# Side-chain substitutions in a minibinder against a sigma factor domain protein

The target is a bacterial RNA polymerase sigma factor 70 region 4 type 2 domain-containing protein.

Target sequence: MAENAARKYDAGAAAFFVETLCQDADTLLRFAYALTLSDDWATDLVYKTYKSILPKLPELLKKDGTFIRQLLLRRLWELHHEEPREGASADTALYPFLKPLDLDTRATLFLCDVVGLSIEEALEITPMDHNDLRRHLAAGRARLLDFRFE

Starting binder sequence: MSPKERYKKPKKKVQKHLIDLFLELVSEKGGDPTDDDIEYYEDIAKDLKKKVDNDEPISLKEIWKKVKEYLAKK

Every structure and outcome described here is computed, and none rests on a measurement.

## 1. R6H + K29Y + G30Q + W64V

Computationally, the binder carrying R6H + K29Y + G30Q + W64V binds far less favorably than the starting design, which remains the running best. The binder shifts on the target. Position 6 trades its salt bridge with target D39 for contact with F149, Q30 lacks the glycine's backbone hydrogen bond to target D10, and Y29 lies against target A13, A14 and L57. Binder K11 also parts from target D26. No single substitution can be blamed.

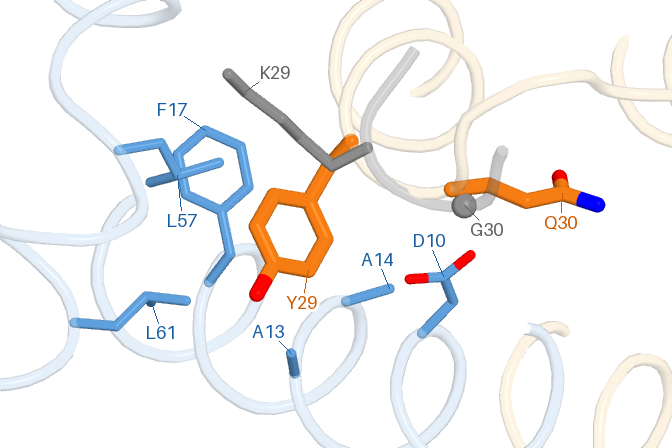
K29Y and G30Q near target D10, A13, A14 and L57, with the old binder laid onto the new pose (old side chains gray, new ones orange, target residues blue). Throughout, dashed lines are the polar contacts of just the one model drawn; a bond that most other predictions lack is treated as absent in the text.

## 2. E24D

Relative to the running best, E24D is predicted to bind far worse. E24, on the binder's first helix, forms a salt bridge with target K51, whereas aspartate finds no steady partner. The charge is the same, so the likely cause is reach: a side chain shorter by one methylene no longer meets the lysine.

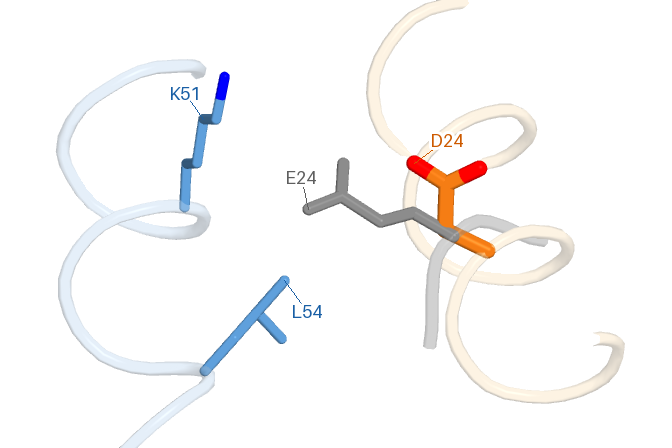
E24D beside target K51 and L54.

## 3. L18H

Computed for L18H: much weaker binding to the target. L18, in the binder's first helix, rests against target C22 and Y50. The histidine variant cannot be placed reliably, so its contacts are unknown. A rigid, polar imidazole plausibly suits this nonpolar site poorly.

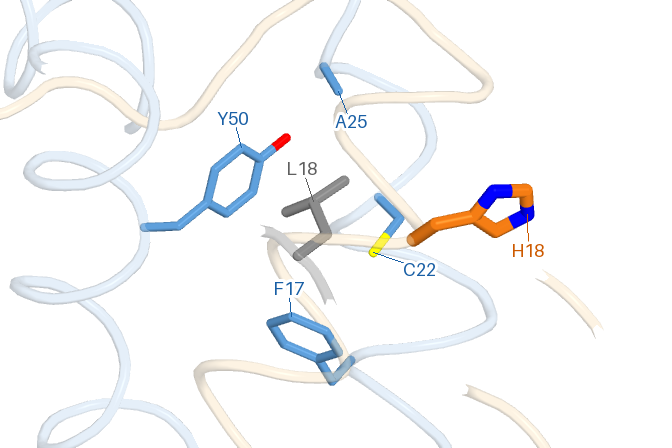
L18H laid onto the earlier design's pose, with target F17, C22, A25 and Y50.

## 4. P10A

The expectation is that P10A strengthens binding, and this variant becomes the running best. The proline touches target L29 and D39; alanine meets target Y33 instead, and binder Y7 gains a hydrogen bond to target D26. Proline lacks the amide hydrogen that a helix uses, so the gain may reflect a more regular first helix.

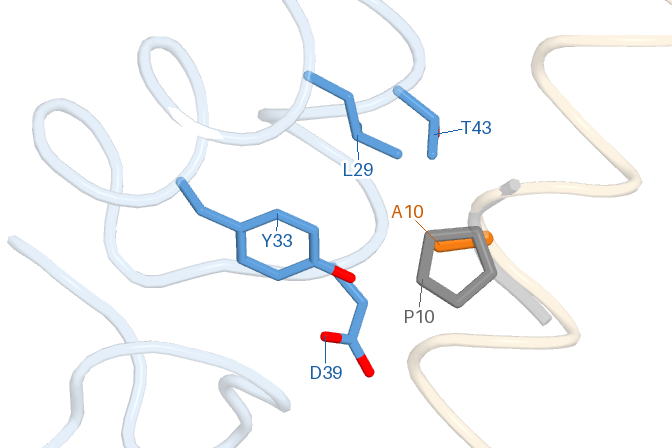
P10A among target L29, Y33, D39 and T43.

## 5. P3V + Y7W + V14T + L21I

The predicted verdict on P3V + Y7W + V14T + L21I is steady binding, and the running best stands. Along the first helix, V3 gains contact with target L94, while W7 gives up the hydrogen bond to target D26. T14 only grazes target L29, T43 and V46, where valine sits snugly, and I21 keeps target Y47, Y50 and L54 but loses F17 and K51. These effects may each be small, or may cancel.

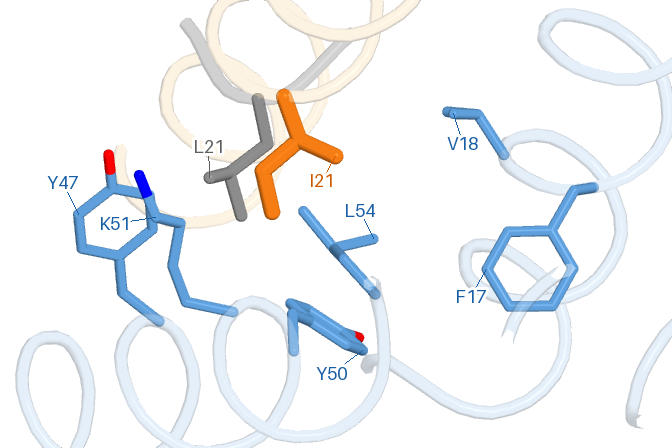
L21I with target F17, Y47, Y50, K51 and L54.

## 6. L25W

When L25W is introduced into the running best, modelled binding declines. Near the end of the first helix, leucine contacts target F17 and L57. Tryptophan spreads over target D10, A13, A14, L54 and L57, yet neither it nor binder L21 now touches F17. The broader contact apparently fails to repay the loss of that aromatic partner.

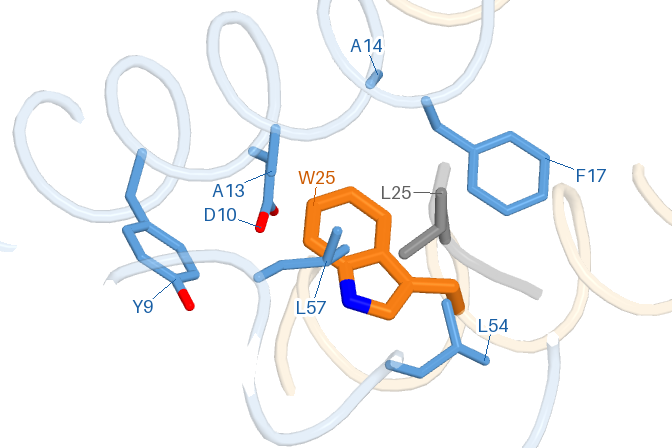
L25W with target D10, A13, A14, F17, L54 and L57.

## 7. Y7E + L18M + L21F + E28L

In the computation, the binder carrying Y7E + L18M + L21F + E28L compares unfavorably with the running best. M18 and F21 retain their predecessors' partners, and L28 makes no lasting contact. E7 pairs with target R30 but surrenders the tyrosine's hydrogen bond and packing. Binder K11 now lies near the like charge of target R30, and the bridge from binder E24 to target K51 is lost. That loss echoes E24D, although its share here is uncertain.

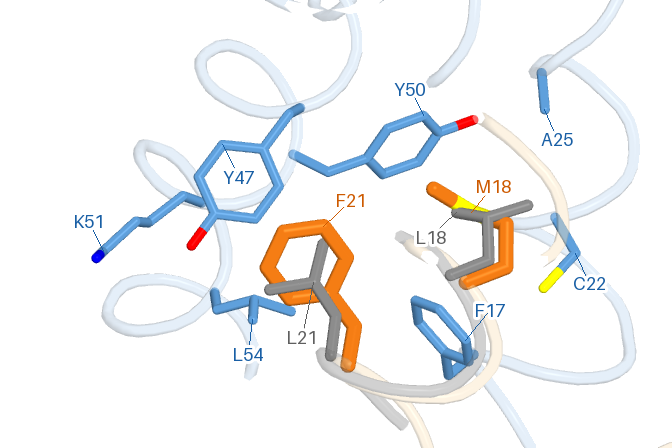
L21F and L18M with target F17, C22, Y47, Y50 and K51.

## 8. W64V

Relative to the running best, W64V is expected to bind about the same, and it is not carried forward. On the binder's third helix, tryptophan covers target A11 and A14. Valine keeps only A11, while binder K61 picks up target E19. The large indole seems dispensable here.

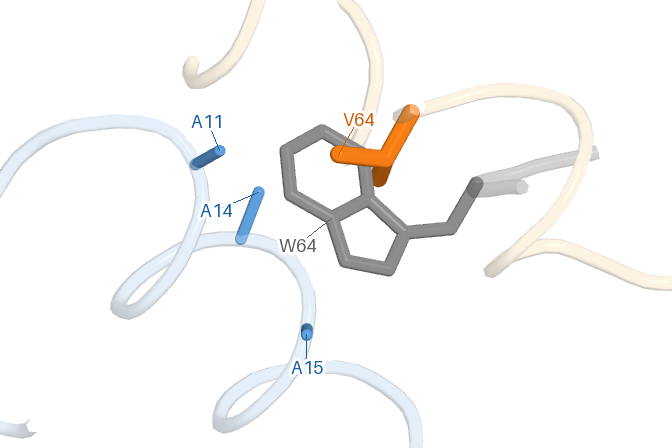
W64V facing target A11, A14 and A15.

## 9. Y7V + A10M + L25I + E28D

Computed for Y7V + A10M + L25I + E28D: tighter binding, so all four substitutions enter the running best. V7 retains only target L94 from the tyrosine's partners. M10 reaches target L29, D39 and T43, where alanine meets only Y33. I25 keeps target F17 and L57 and adds Y9, A13, A14 and L54. In the following loop, where glutamate has no steady partner, D28 hydrogen-bonds to the backbone of target K8 and Y9.

Fuller nonpolar packing toward both ends of the first helix is a reasonable explanation, but the credit belongs to the set.

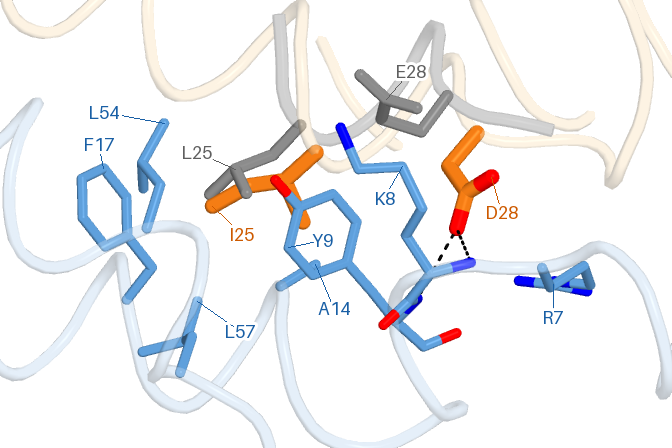
L25I and E28D with target K8, Y9, A14, F17, L54 and L57.

## 10. I63A

The prediction is that I63A strengthens binding, and it joins the running best. Neither residue at this third-helix position holds any contact with the target, so direct contacts do not explain the result. Nearby, binder K61 gains target V18 and E19, and binder W64 regains target A11. A smaller side chain may let the helix settle differently.

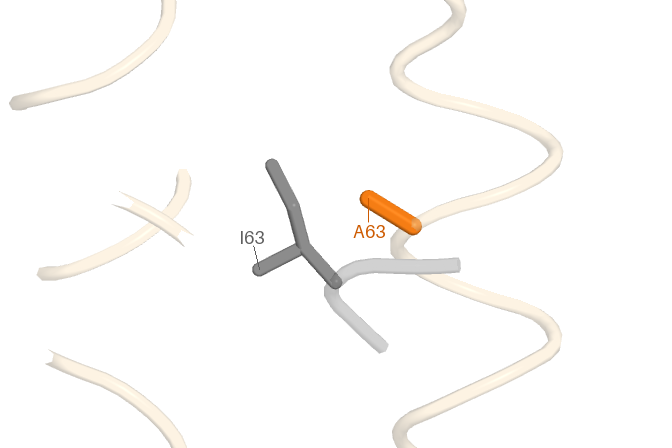
I63A, with no target residue close enough to be drawn.

## 11. M10S + H17Q + F22N + I25L

For M10S + H17Q + F22N + I25L, the computed verdict is greatly worsened binding. S10 merely brushes the patch that methionine covers, though Q17 still meets target Y47. N22 and L25 both lose target F17, and L25 also leaves target L54. Exchanging nonpolar bulk for small polar groups probably thins the packing of the first helix, but the individual costs cannot be separated.

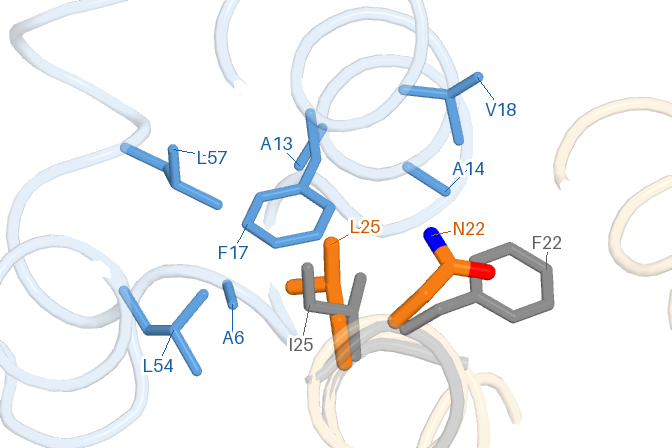
I25L and F22N with target A14, F17, V18, L54 and L57.

## 12. R6L

When R6L enters the running best, predicted binding falls sharply. Early in the first helix, arginine forms a salt bridge with target D39, hydrogen-bonds to the backbone of target T92 and leans on target L94. Leucine touches target Y33, D39 and T92 but can form neither polar bond, and binder V7 loses target L94. The cost could come from the missing bonds or from leucine's own fit beside the charged D39.

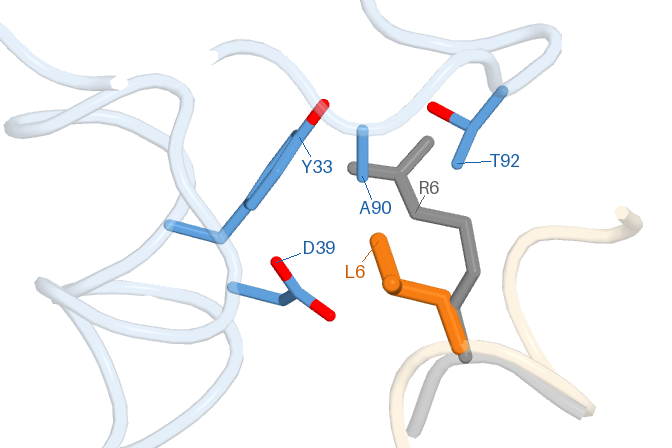
R6L near target Y33, D39 and T92, with the old binder laid onto the new pose.

## 13. W64L

Computationally, the binder carrying W64L binds comparably to the running best, which is retained. Tryptophan here spans target D10, A11, A14, A15 and V18, while leucine covers just A14 and A15. As with valine, a smaller nonpolar residue seems sufficient, perhaps helped by a new salt bridge from binder E24 to target K8.

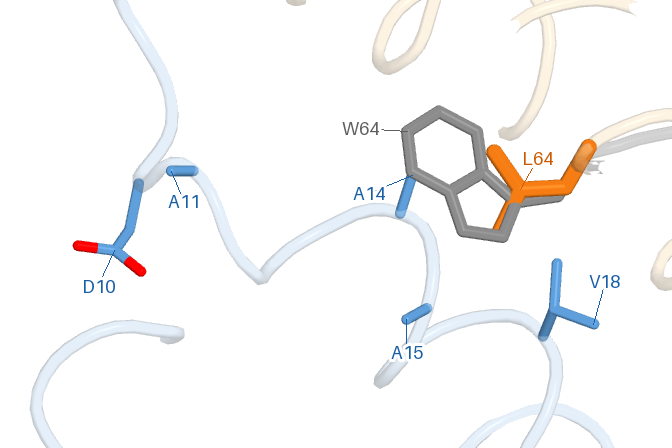
W64L with target D10, A11, A14, A15 and V18.

## 14. R6V

Relative to the running best, R6V is predicted to bind about the same, so arginine stays. Valine touches only target T92, which binder P3 and V7 now also contact. Since valine too lacks the arginine's polar bonds, their loss alone cannot explain R6L. Valine may be tolerated because it stays clear of target D39 and lets the start of the helix rest against the target's T92 loop.

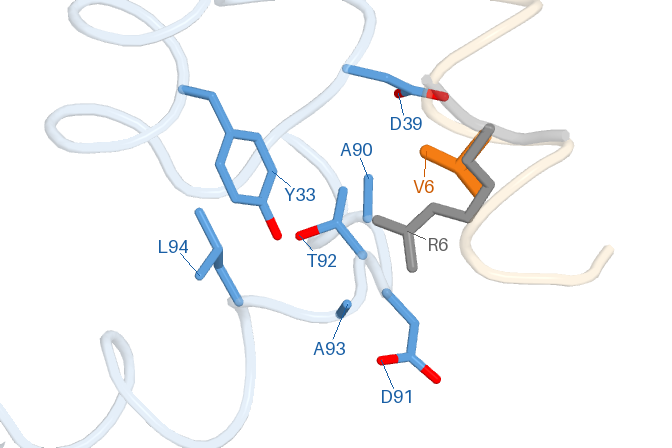
R6V with target Y33, D39, T92 and L94.

## 15. G30A

Computed for G30A: essentially unaltered binding, and glycine is kept. This binder loop position skims target A6 as glycine and target K8 as alanine, so the methyl group adds little. The salt bridge between binder K11 and target D26 disappears, which suggests that it is not essential.

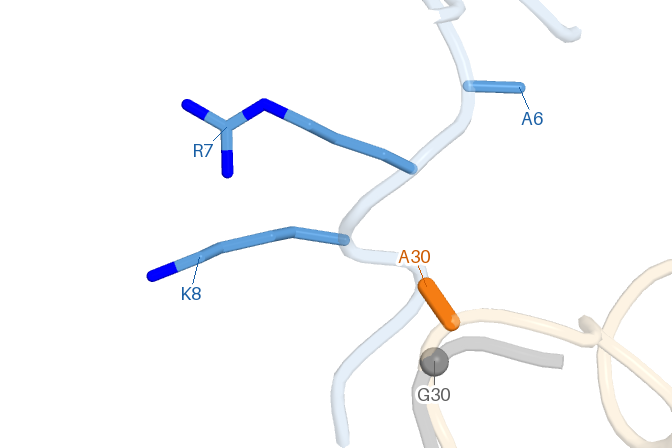
G30A near target A6, R7 and K8.

## 16. D28S

The expectation is that D28S leaves binding unchanged, and it is not adopted. In the running best, binder D28 sits near the like charge of target D10. Serine removes that pairing but makes no stable contact. The aspartate therefore seems to contribute little in this background, even though it arrived in a favorable set.

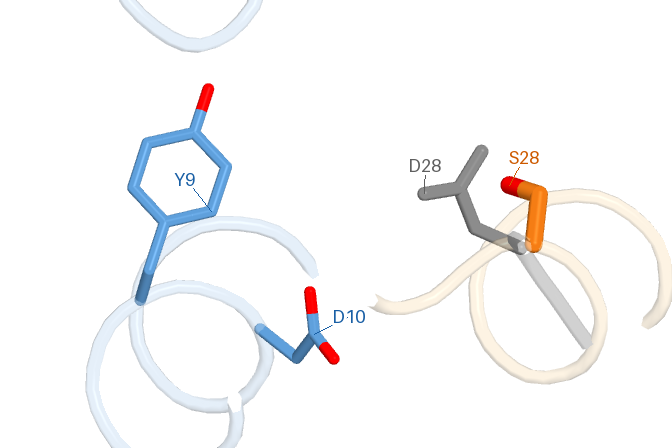
D28S beside target Y9 and D10.

## 17. M10R

The modelled verdict on M10R is worsened binding. Arginine preserves the methionine's contacts with target L29, D39 and T43, adds target Y33 and forms a salt bridge with D39, while binder V7 loses target L94. Placing a charge against a partly nonpolar patch, a helical turn from binder R6, may cost more than the bridge returns.

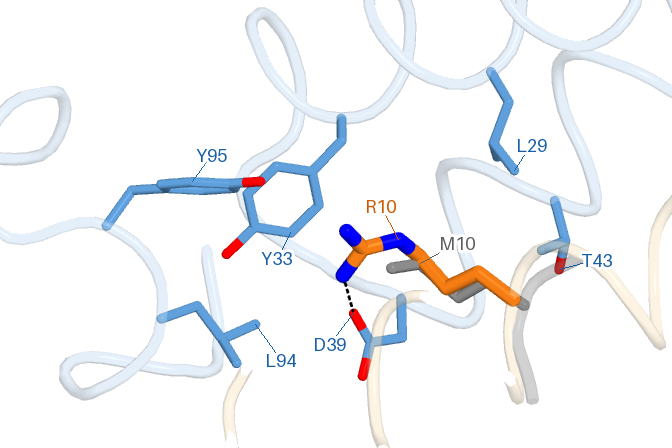
M10R with target L29, Y33, D39, T43 and L94.

## 18. K13L

When K13L is introduced, computed binding declines. Leucine maintains this first-helix position's contact with target T43 but cannot replace the lysine's salt bridge to target D40. Binder R6 and V7 also come away from target L94. A positive charge appears the better match for this acidic spot.

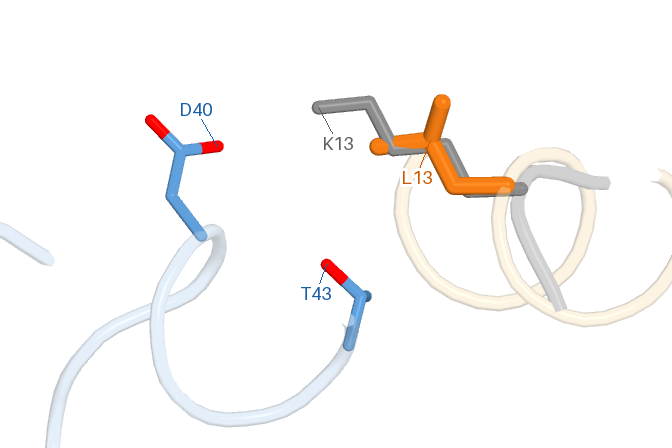
K13L beside target D40 and T43.

## 19. P3D + L60I + W64K + L71Y

Computationally, the binder carrying P3D + L60I + W64K + L71Y binds far less favorably than the running best, and it sits differently on the target. On the third helix, I60 leaves target V18 for A15, F16 and E19, and K64 exchanges the tryptophan's broad patch for target F16 alone. Binder positions 3 and 71 make little or no contact before or after. A charge at position 64 may suit the largely nonpolar surface poorly, but no variant isolates it.

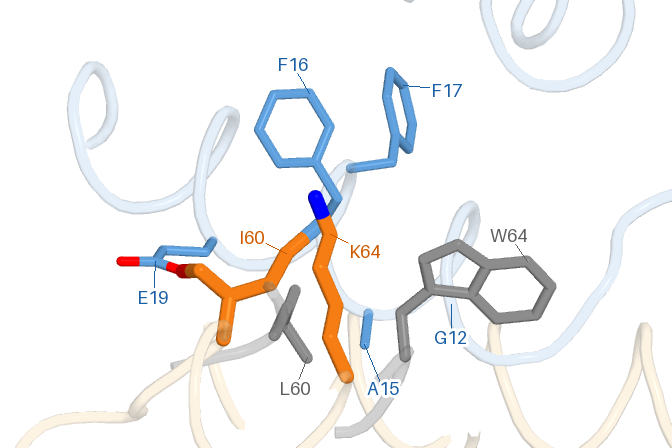
W64K and L60I near target A15, F16 and E19, with the old binder laid onto the new pose.

## What the target wants from a binder

The best design overall is variant 10, which carries Y7V + P10M + L25I + E28D + I63A relative to the start and is predicted to bind far better.

Final binder sequence: MSPKERVKKMKKKVQKHLIDLFLEIVSDKGGDPTDDDIEYYEDIAKDLKKKVDNDEPISLKEAWKKVKEYLAKK

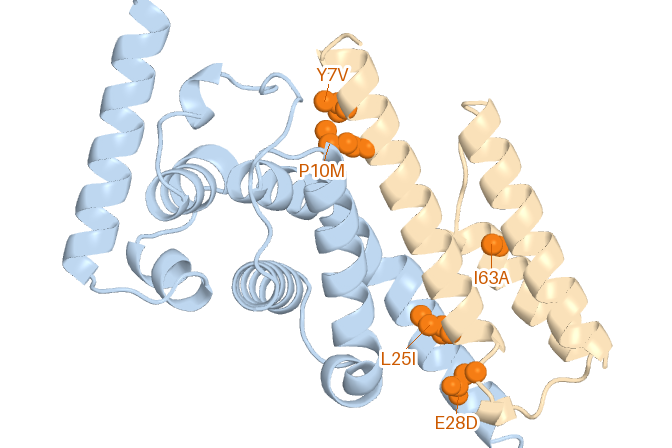
The whole final complex, with the target pale blue, the binder pale orange and the side chains that differ from the start as orange spheres.

The predictions favor a first helix with a continuous nonpolar face. Binder M10 and V14 cover target L29 and T43, L18 meets target C22 and Y50, and L21, F22 and I25 gather around target F17. Charged side chains flank this face: lysine at 13 for target D40, and glutamate at 24, long enough to reach target K51. Position 6 accepts arginine or valine.

On the third helix, binder L60, K61 and W64 lie over target V18. Position 64 tolerates smaller nonpolar residues, and alanine is preferred to isoleucine at 63. Binder loop positions 28 and 30 accept the small replacements tried singly.

The predictions disfavor leucine at binder positions 6 and 13, proline or arginine at 10, histidine at 18, aspartate at 24 and tryptophan at 25, along with combinations that make the nonpolar face polar or displace the binder. A side chain of the right size and polarity tends to fare better than one that simply touches more of the target.